# Mutating a minibinder against a Rotaria hexosyltransferase

The target is a hexosyltransferase from Rotaria, possibly a single domain of it.

Target sequence: MKLKIILLFIYIDISISQNNNTLTTTTTIPIKNPYEPKDHIVNPHDFSYILNPGYSVCNTNNSSSIYILVYVHSGPTNYRRRIVIRETWSTRTLFSDLRLIFMIGKTSDENIMKSIQYENEIYQDIVQEDFIDAYKNLTYKGIMALKWISIYCSKTKYVLKVDDDIVVNTFTLINHLKFLEA

Starting binder: MEIDYSNEPFIKIDGDFEDDKEYVKAAEKIFLAILKKNGPSPKIIKKQEKTFKKILSGKFSRR

A model of the two together, with the target as the first chain:
């Protein structure tokens, strides 16, 4: 059985509708070599998790496997969007071999931070990074996501990355992936 | 409202929403259309309609 990882990036309309020079740099592929050293640091440990549900996300105690890990970049205040995603197109009630995490950055608003912590106590699906979301370099978010997946969910057959403004037709997605396997 | 299926399976929520409730209403329209086309029973569709009402009211509780 071969493990396949598919990363899908979907940009918001703001980035697509702007014909500025900055759009060309954001639309080029940033993932070329995540291990390229900057100076003398070979294994950077500058990143840490505030919240990490760890192995519980993809751990199965039976013989079932994880078909798709969905990971969603979500803003700290987007609680209702996360609820919609959990209860609709990523629900395990409809898609039992699907697992879901949200990647959420740090905010300076302590009330929002407490709300995210409480949310994760209920759902155990939030990976929160130790950087303010206004961080200029989104490459660190991508590196942390790849690292998290490689440690805690390496057995998933597929990975889907989406932003929280997308609704996925998960029925069609799974059918297409199954067709490609045949 | 028109739903743009040209990039299926990925359907972008079109709009600049200041209020998360408007986001939830748009997502409901899209997801219910997906359910009607892809064949879960009408019972599942009704359950999902009830879930959206709970999300919009702020009384959502799942555990």
């Amino acid at each position: 059985m071969k493990l396949k990882i598919i990363l899908l990036f979907i940009y918001i309309d703001i980035s697509i509708s702007q014909n500025n020079n900055t759009l060309t740099t954001t639309t080029t592929i940033p993932i070329k070599n995540p291990y390229e050293p900057k100076d003398h640091i070979v294994n950077p440990h500058d990143f840490s998790y505030i919240l990490n549900p760890g192995y519980s996300v993809c751990n199965t105690n039976n013989s079932s496997s994880i078909y798709i890990l969905v990971y969603v970049h979500s803003g700290p205040t987007n609680y209702r969007r996360r609820i919609v995603i959990r209860e609709t197109w990523s629900t395990r009630t409809l898609f039992s071999d699907l697992r879901l995490i949200f990647m959420i950055g740090k905010t300076s608003d302590e009330n929002i931070m407490k709300s995210i912590q409480y949310e994760n106590e209920i759902y155990q699906d939030i990976v929160q990074e130790d950087f303010i979301d206004a961080y200029k370099n989104l490459t660190y978010k991508g590196i942390m996501a790849l690292k998290w997946i490689s440690i805690y969910c390496s057995k998933t057959k597929y990975v889907l990355k989406v932003d929280d403004d997308i609704v996925v037709n998960t029925f069609t997605l799974i059918n297409h992936l199954k067709f490609l396997e045949a | 409202m028109e739903i743009d299926y040209s990039n299926e399976p990925f359907i972008k929520i079109d709009g600049d929403f200041e209020d998360d409730k408007e986001y939830v209403k748009a997502a409901e329209k899209i997801f219910l259309a997906i359910l009607k086309k892809n064949g879960p029973s009408p019972k599942i569709i009704k359950k999902q309609e009830k879930t959206f009402k709970k999300i919009l009211s702020g009384k959502f509780s799942r555990r």

All structures, and all judgments of whether binding rose, fell or held steady, were computed rather than measured.

## Round 1

The binder received K12R, D20P, K21A and I30V. Its K12 lay against target D165 and I166, D20 and K21 against target R80, and I30 against target V167.

The calculation showed no real preference, so the starting design remained the running best. R12 added a salt bridge to target D165, and A21 removed a positive charge beside target R80 but lost most of that contact. Gains and losses may have cancelled.

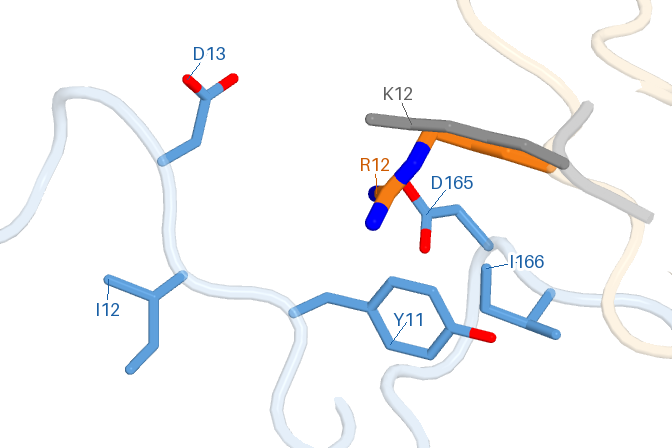
K12R near target D165 and I166, with the old side chain gray, the new one orange and target residues blue. These views use one predicted model apiece and draw its polar contacts as dashes; the discussion ignores those that don't recur across predictions.

## Round 2

E8S replaced a loop glutamate hydrogen-bonded to target N169, and F60M replaced a ring resting on target I83 and E87.

The pair was disfavored by the calculation and dropped. M60 kept both neighbors, whereas the short S8 no longer reached target N169, a possible source of the loss.

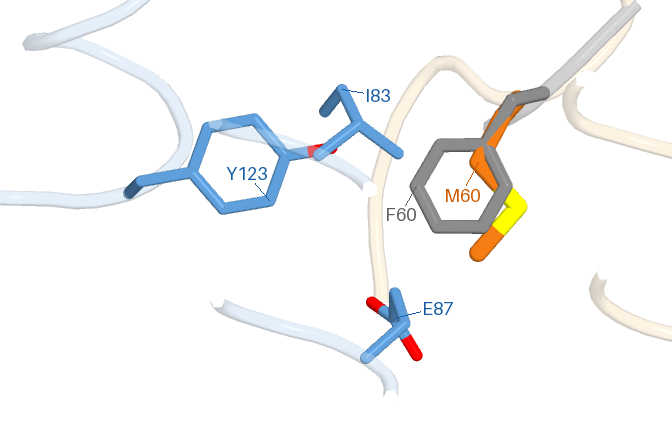
F60M with target I83, E87 and Y123.

## Round 3

Y23F, I34V, K50R and R63N came next. Y23 touched target R81 and hydrogen-bonded to the target D164 backbone, while I34 met target N169 and F171. K50 had no steady partner, and R63 only grazed target I122.

Predicted binding was essentially unchanged, and the running best stood. F23 lost the hydrogen bond but lay against target R81 and D165, and V34 kept both partners. The tyrosine hydroxyl appeared dispensable.

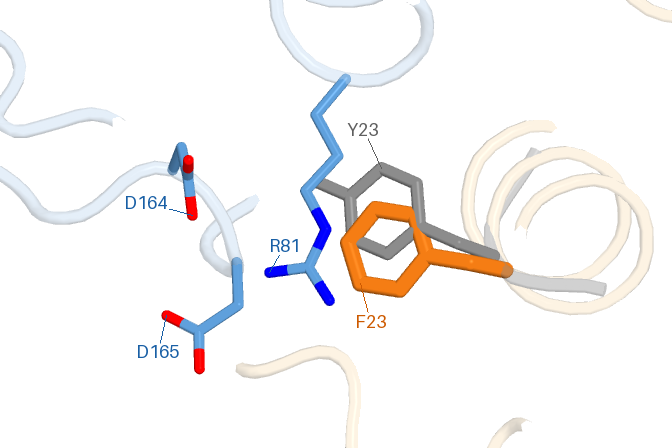
Y23F with target R81, D164 and D165.

## Round 4

I13Y was paired with F60H. I13 made a backbone hydrogen bond to target D165 and touched target V167; F60 leaned on target I83 and E87.

The modelled interface deteriorated sharply, and both were discarded. Y13 kept the backbone bond but left target V167, and H60 retained only target I83. Either more polar replacement may have weakened the packing.

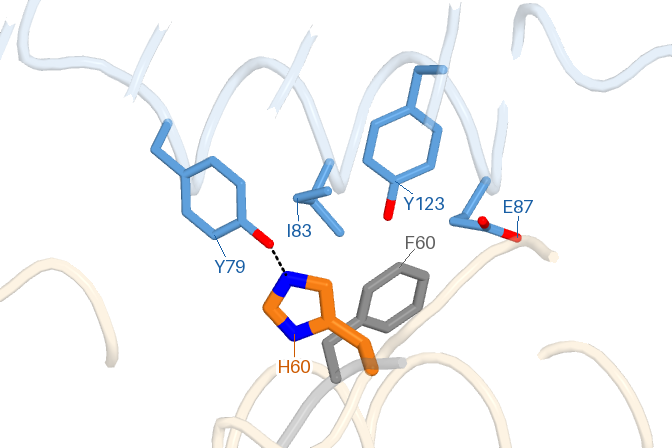
F60H with target Y79, I83, E87 and Y123.

## Round 5

This round combined I11L, I13L, L35K and F52M. I11 and I13 paired through their backbones with target V167 and D165. L35 touched target F171, and F52 covered target V84 and T88.

A large predicted loss ruled the set out. The backbone bonds survived, but the binder shifted, M52 lost steady contact, and K35 placed a charge beside target F171. Poorer hydrophobic packing by the helices was a plausible cause.

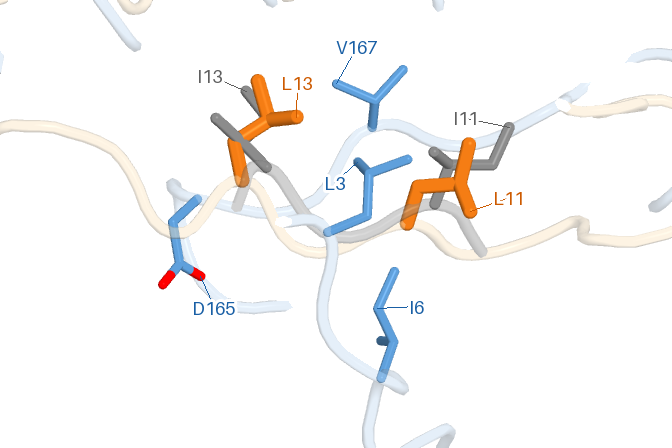
I11L and I13L with target D165 and V167.

## Round 6

The mutations were I11H, I34L, N38Y and I55D. I11 paired with target V167, I34 and N38 both met target N169 and F171, and I55 sat on target I83 and V84.

The variant was a poorer predicted binder and was set aside. In a shifted pose, Y38 traded a hydrogen bond to target N169 for wider packing, while D55 had no steady contact. A carboxylate probably suited the greasy I83–V84 patch of the target poorly.

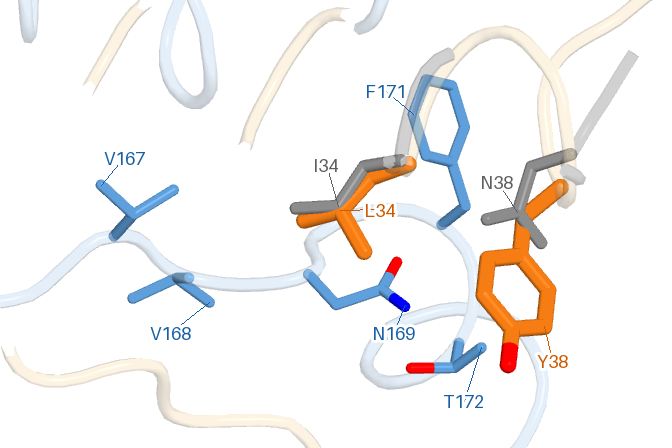
I34L and N38Y with target N169, F171 and T172.

## Round 7

F31Y altered a helix residue lying on target T88 and W89. F60L accompanied it, at the contact with target I83 and E87.

The calculation favored this pair, which became the running best. Y31 preserved the ring's packing and added a hydrogen bond to the target T88 backbone, while L60 merely brushed target Y79. Binder Y5 and S6 also gained backbone bonds to target N169 and T172, as binder E8 let go. The new hydroxyl may have helped, but its effect was not isolated.

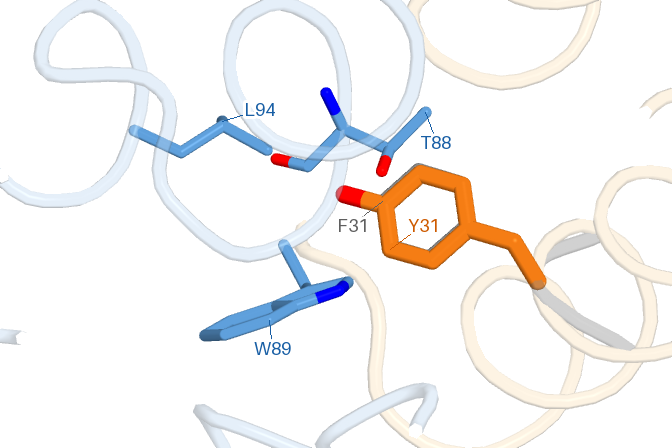
F31Y with target T88, W89 and L94.

## Round 8

N7G changed a loop residue with no steady contact, and I11L changed the strand residue paired with target V167.

The result was expected to be a much weaker binder and was not kept. L11 held its backbone bond, but binder Y5, S6 and N38 lost hydrogen bonds to target N169 and T172. Glycine's flexibility may have loosened the loop.

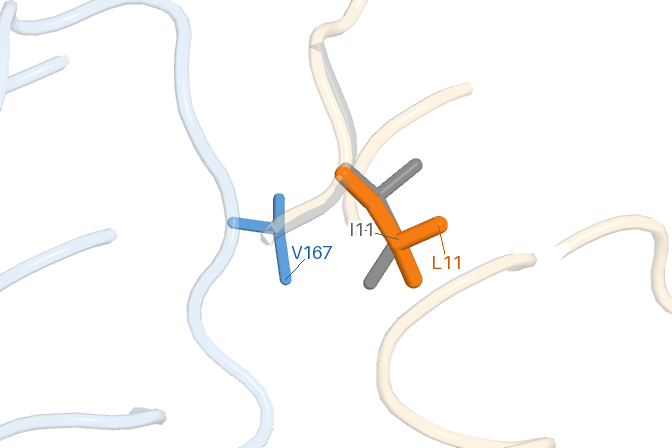
I11L with target V167.

## Round 9

K12Y, D20Q, Y31L and N38I were applied together. K12 now formed a salt bridge with target D165, and D20 touched target R80. Y31 and N38 hydrogen-bonded to target T88 and N169, respectively.

The calculation strongly disfavored them, leaving the running best intact. The salt bridge and both hydrogen bonds vanished, which probably outweighed a new bond from Q20 to target N78.

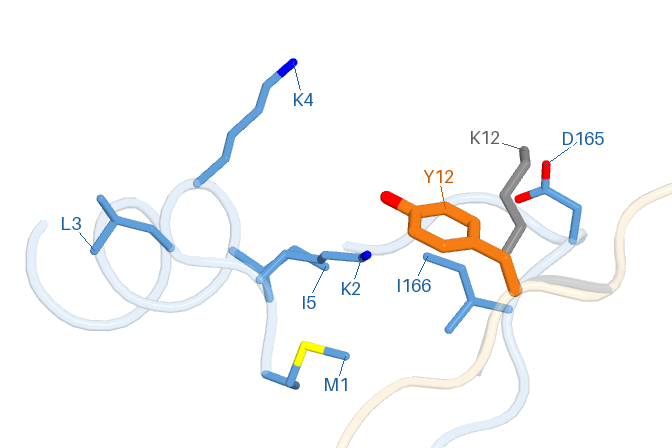
K12Y with target D165, I166 and residues M1 to I5.

## Round 10

Next were P9T, D20S, T51A and L56I. P9 made a backbone bond to target N169, D20 touched target R80, T51 touched target E87, and L56 skimmed target R80.

This brought a predicted loss, and none was retained. The binder shifted, and T9 added a hydrogen bond to target T172. However, S20, A51 and I56 made little or no contact, suggesting a weaker hold on the target helix.

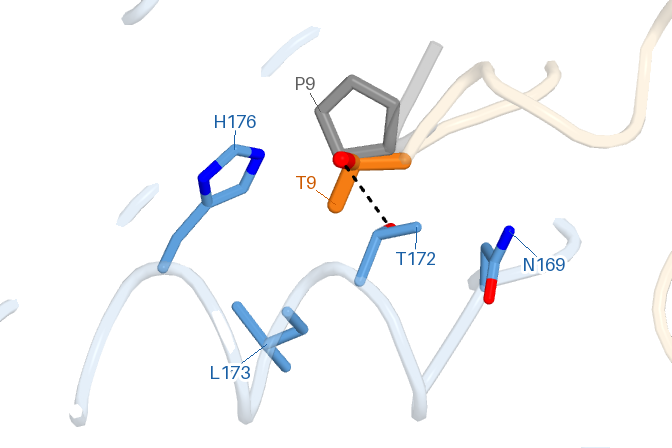
P9T with target N169, T172, L173 and H176, the old binder overlaid on the new pose.

## Round 11

I11V, K21N, Y23L and Y31K were introduced. I11 paired with target V167, K21 and Y23 lay by target R80 and R81, and Y31 rested on target T88 and W89.

The variant was a far poorer predicted binder and was rejected. It could not be placed reliably on the target, so its contacts were unknown. Removing two interface rings, one for a charged lysine, was a plausible cause.

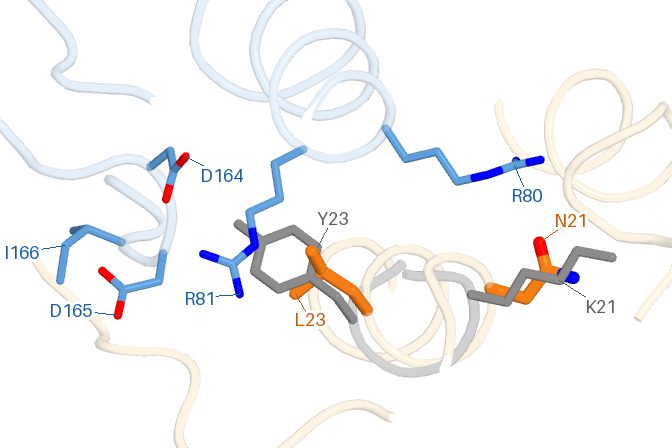
Y23L and K21N with target R80, R81, D164 and D165.

## Round 12

P9K and I11L changed residues whose backbones bonded to target N169 and V167.

The modelled interface deteriorated badly, so the running best stayed. Both bonds persisted and K9 reached target T172 and H176, although the neighboring binder loop rearranged its hydrogen bonds. Proline's rigidity may have mattered, but the contacts did not explain so large a loss.

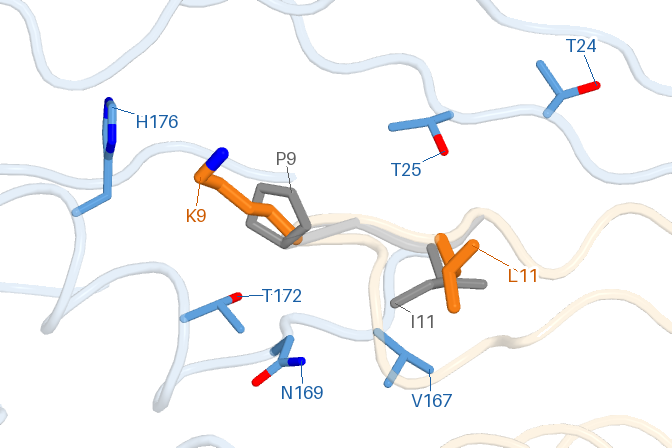
P9K and I11L with target V167, N169, T172 and H176, the old binder superposed on the new pose.

## Round 13

This set comprised I11L, Y23F, I34V and S61D. I11 paired with target V167, Y23 met target R81, D164 and D165, and I34 met target N169 and F171. S61 had no steady partner.

A predicted gain made this the running best, with all four carried forward. D61 touched target Y79 and formed a salt bridge with target R80, and binder K21 no longer sat close to that like charge. Y23F and I34V had appeared in a neutral set, so the new charge pair was the likeliest contributor, though it was not tested alone. The gain also showed that L11 could be accommodated, despite its presence in earlier losses.

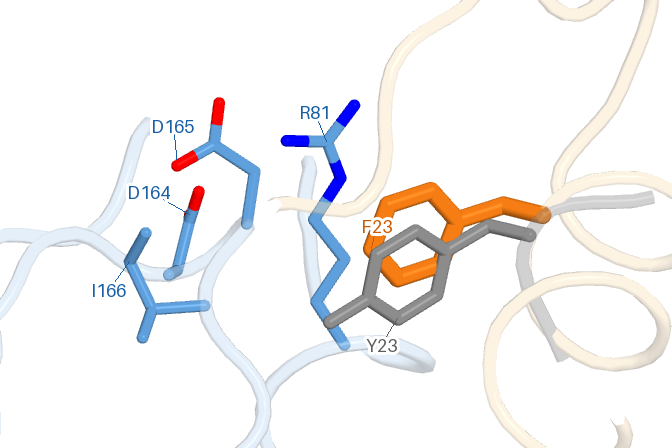
Y23F with target R81, D164, D165 and I166.

## Round 14

P9K was tried with D14S. P9 bonded to target N169 and touched target L173, while D14 had no steady contact.

Expected to be a weaker binder, the variant was dropped. K9 kept the backbone bond and again reached target T172 and H176. Every replacement of P9 had accompanied a loss, hinting that its ring helped shape the entry to the binder's strand.

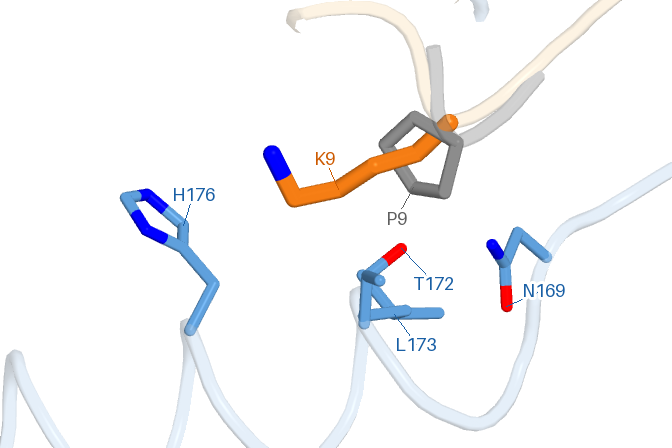
P9K with target N169, T172, L173 and H176, the old binder laid over the new pose.

## Round 15

The mutations were Y31K, P40W, I55K and R63F. Y31 covered target T88, W89 and V167, P40 touched target F171, and I55 touched target I83 and V84. R63 grazed target Y79 and Y118.

They were heavily disfavored by the calculation and discarded. No trustworthy binding pose emerged, as in the earlier Y31K variant. Lysines at two largely hydrophobic contacts were likely culprits, though the bulky W40 could have contributed.

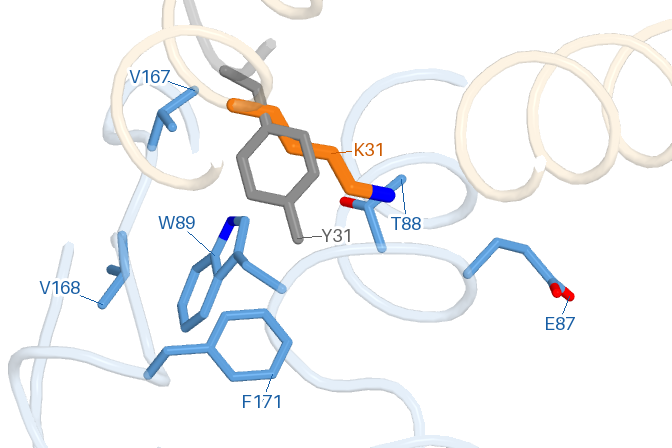
Y31K with target T88, W89 and V167, the variant superposed on the earlier design's pose.

## Round 16

E8D, L11I, I13M and F23D followed. E8 hardly reached target N169, L11 and I13 paired with target V167 and D165, and F23 lay on target R81 and D165.

The predicted loss was large, and the running best was retained. The strand pairing held, and D23 even formed a salt bridge with target R81. Still, it gave up the ring's packing and brought negative charge near target D164 and D165, which may have cost more.

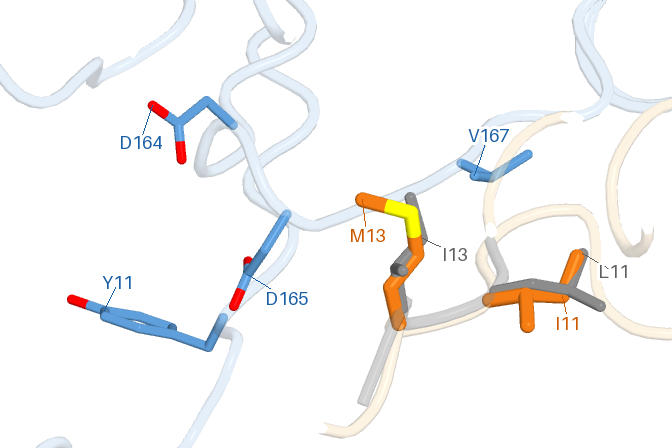
I13M and L11I with target Y11, D164, D165 and V167.

## Round 17

F10L, L11M, I13R and L60W were combined. F10 nestled among target I10, L160, V162, I166 and V168. L11 and I13 paired with target V167 and D165, and L60 touched target E87.

The modelled interface deteriorated severely, and the set was abandoned. The binder moved, L10 left the hydrophobic cluster, and the backbone bonds at binder positions 9, 11 and 13 disappeared. F10 may have anchored the strand, although R13 could also have disrupted it.

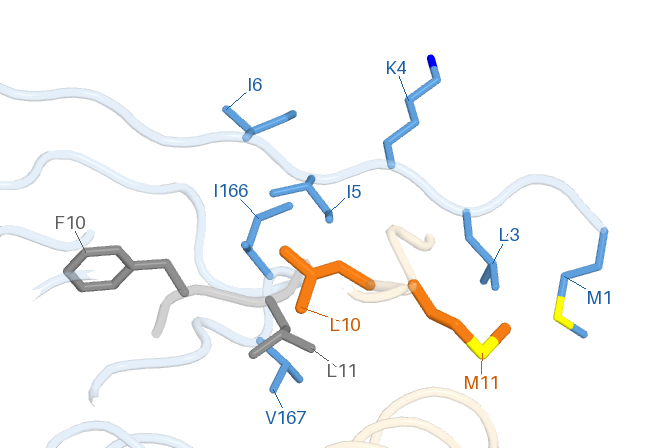
F10L and L11M with target L3, I166 and V167, the old binder overlaid on the new pose.

## Round 18

N7R, D20G, Y31F and R63S were made together. N7 had no steady partner, D20 touched target R80, Y31 covered target T88, W89 and V167, and R63 skimmed target Y79 and Y118.

This much poorer predicted binder was not adopted. F31 kept the same neighbors, and Y31's hydrogen bond was already absent from the running best, so the contacts there did not explain the loss. G20 nearly lost target R80 and may have destabilized its helix; binder N38 also lost its bond to target N169.

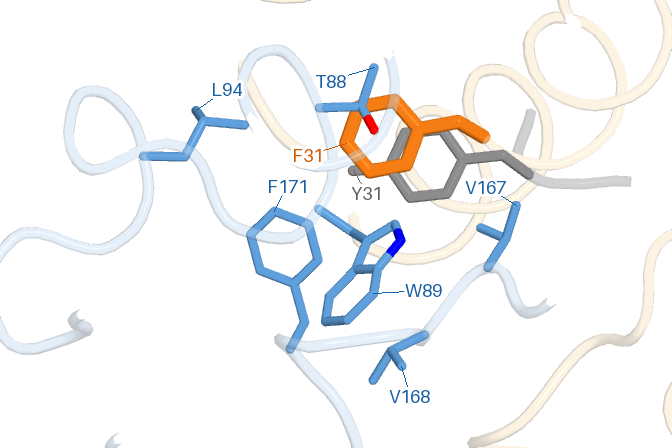
Y31F with target T88, W89 and V167.

## What the target wants from a binder

The best design came from round 13. It carried I11L, Y23F, F31Y, I34V, F60L and S61D, and was a better predicted binder than the start, with a confidently modelled interface.

Final binder: MEIDYSNEPFLKIDGDFEDDKEFVKAAEKIYLAVLKKNGPSPKIIKKQEKTFKKILSGKLDRR

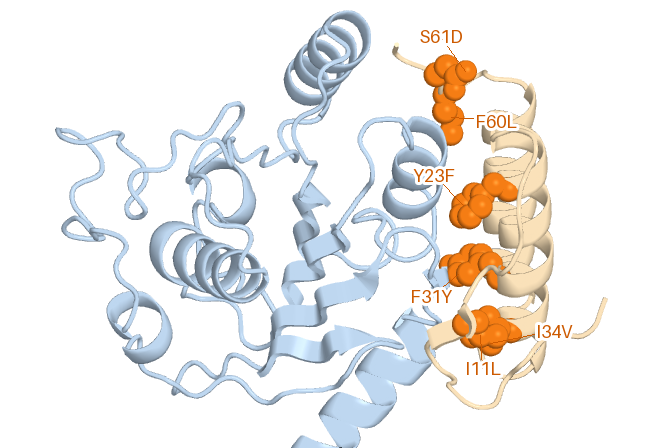
The final complex, with the target pale blue, the binder pale orange and side chains differing from the start as orange spheres.

The predictions favored backbone pairing of binder positions 9, 11 and 13 with target N169, V167 and D165. The best design supported it with proline at 9, phenylalanine at 10 in the hydrophobic cluster, aliphatic residues at 11 and 13, and a positive charge at 12 facing target D165.

On the binder's helices, they favored aromatic rings at 23, beside target R81, and at 31, over target T88 and W89. Hydrophobic L35 met target F171, while F52 and I55 covered the patch around target V84. Among polar contacts, the preferred design kept N38 at target N169 and placed aspartate at 61 against target R80.

Sets that put charges at binder positions 23, 31, 35 or 55, shrank F10, replaced P9, or introduced glycine at 7 or 20 were all disfavored. Because mutations always came in groups, these patterns were inferences rather than isolated effects.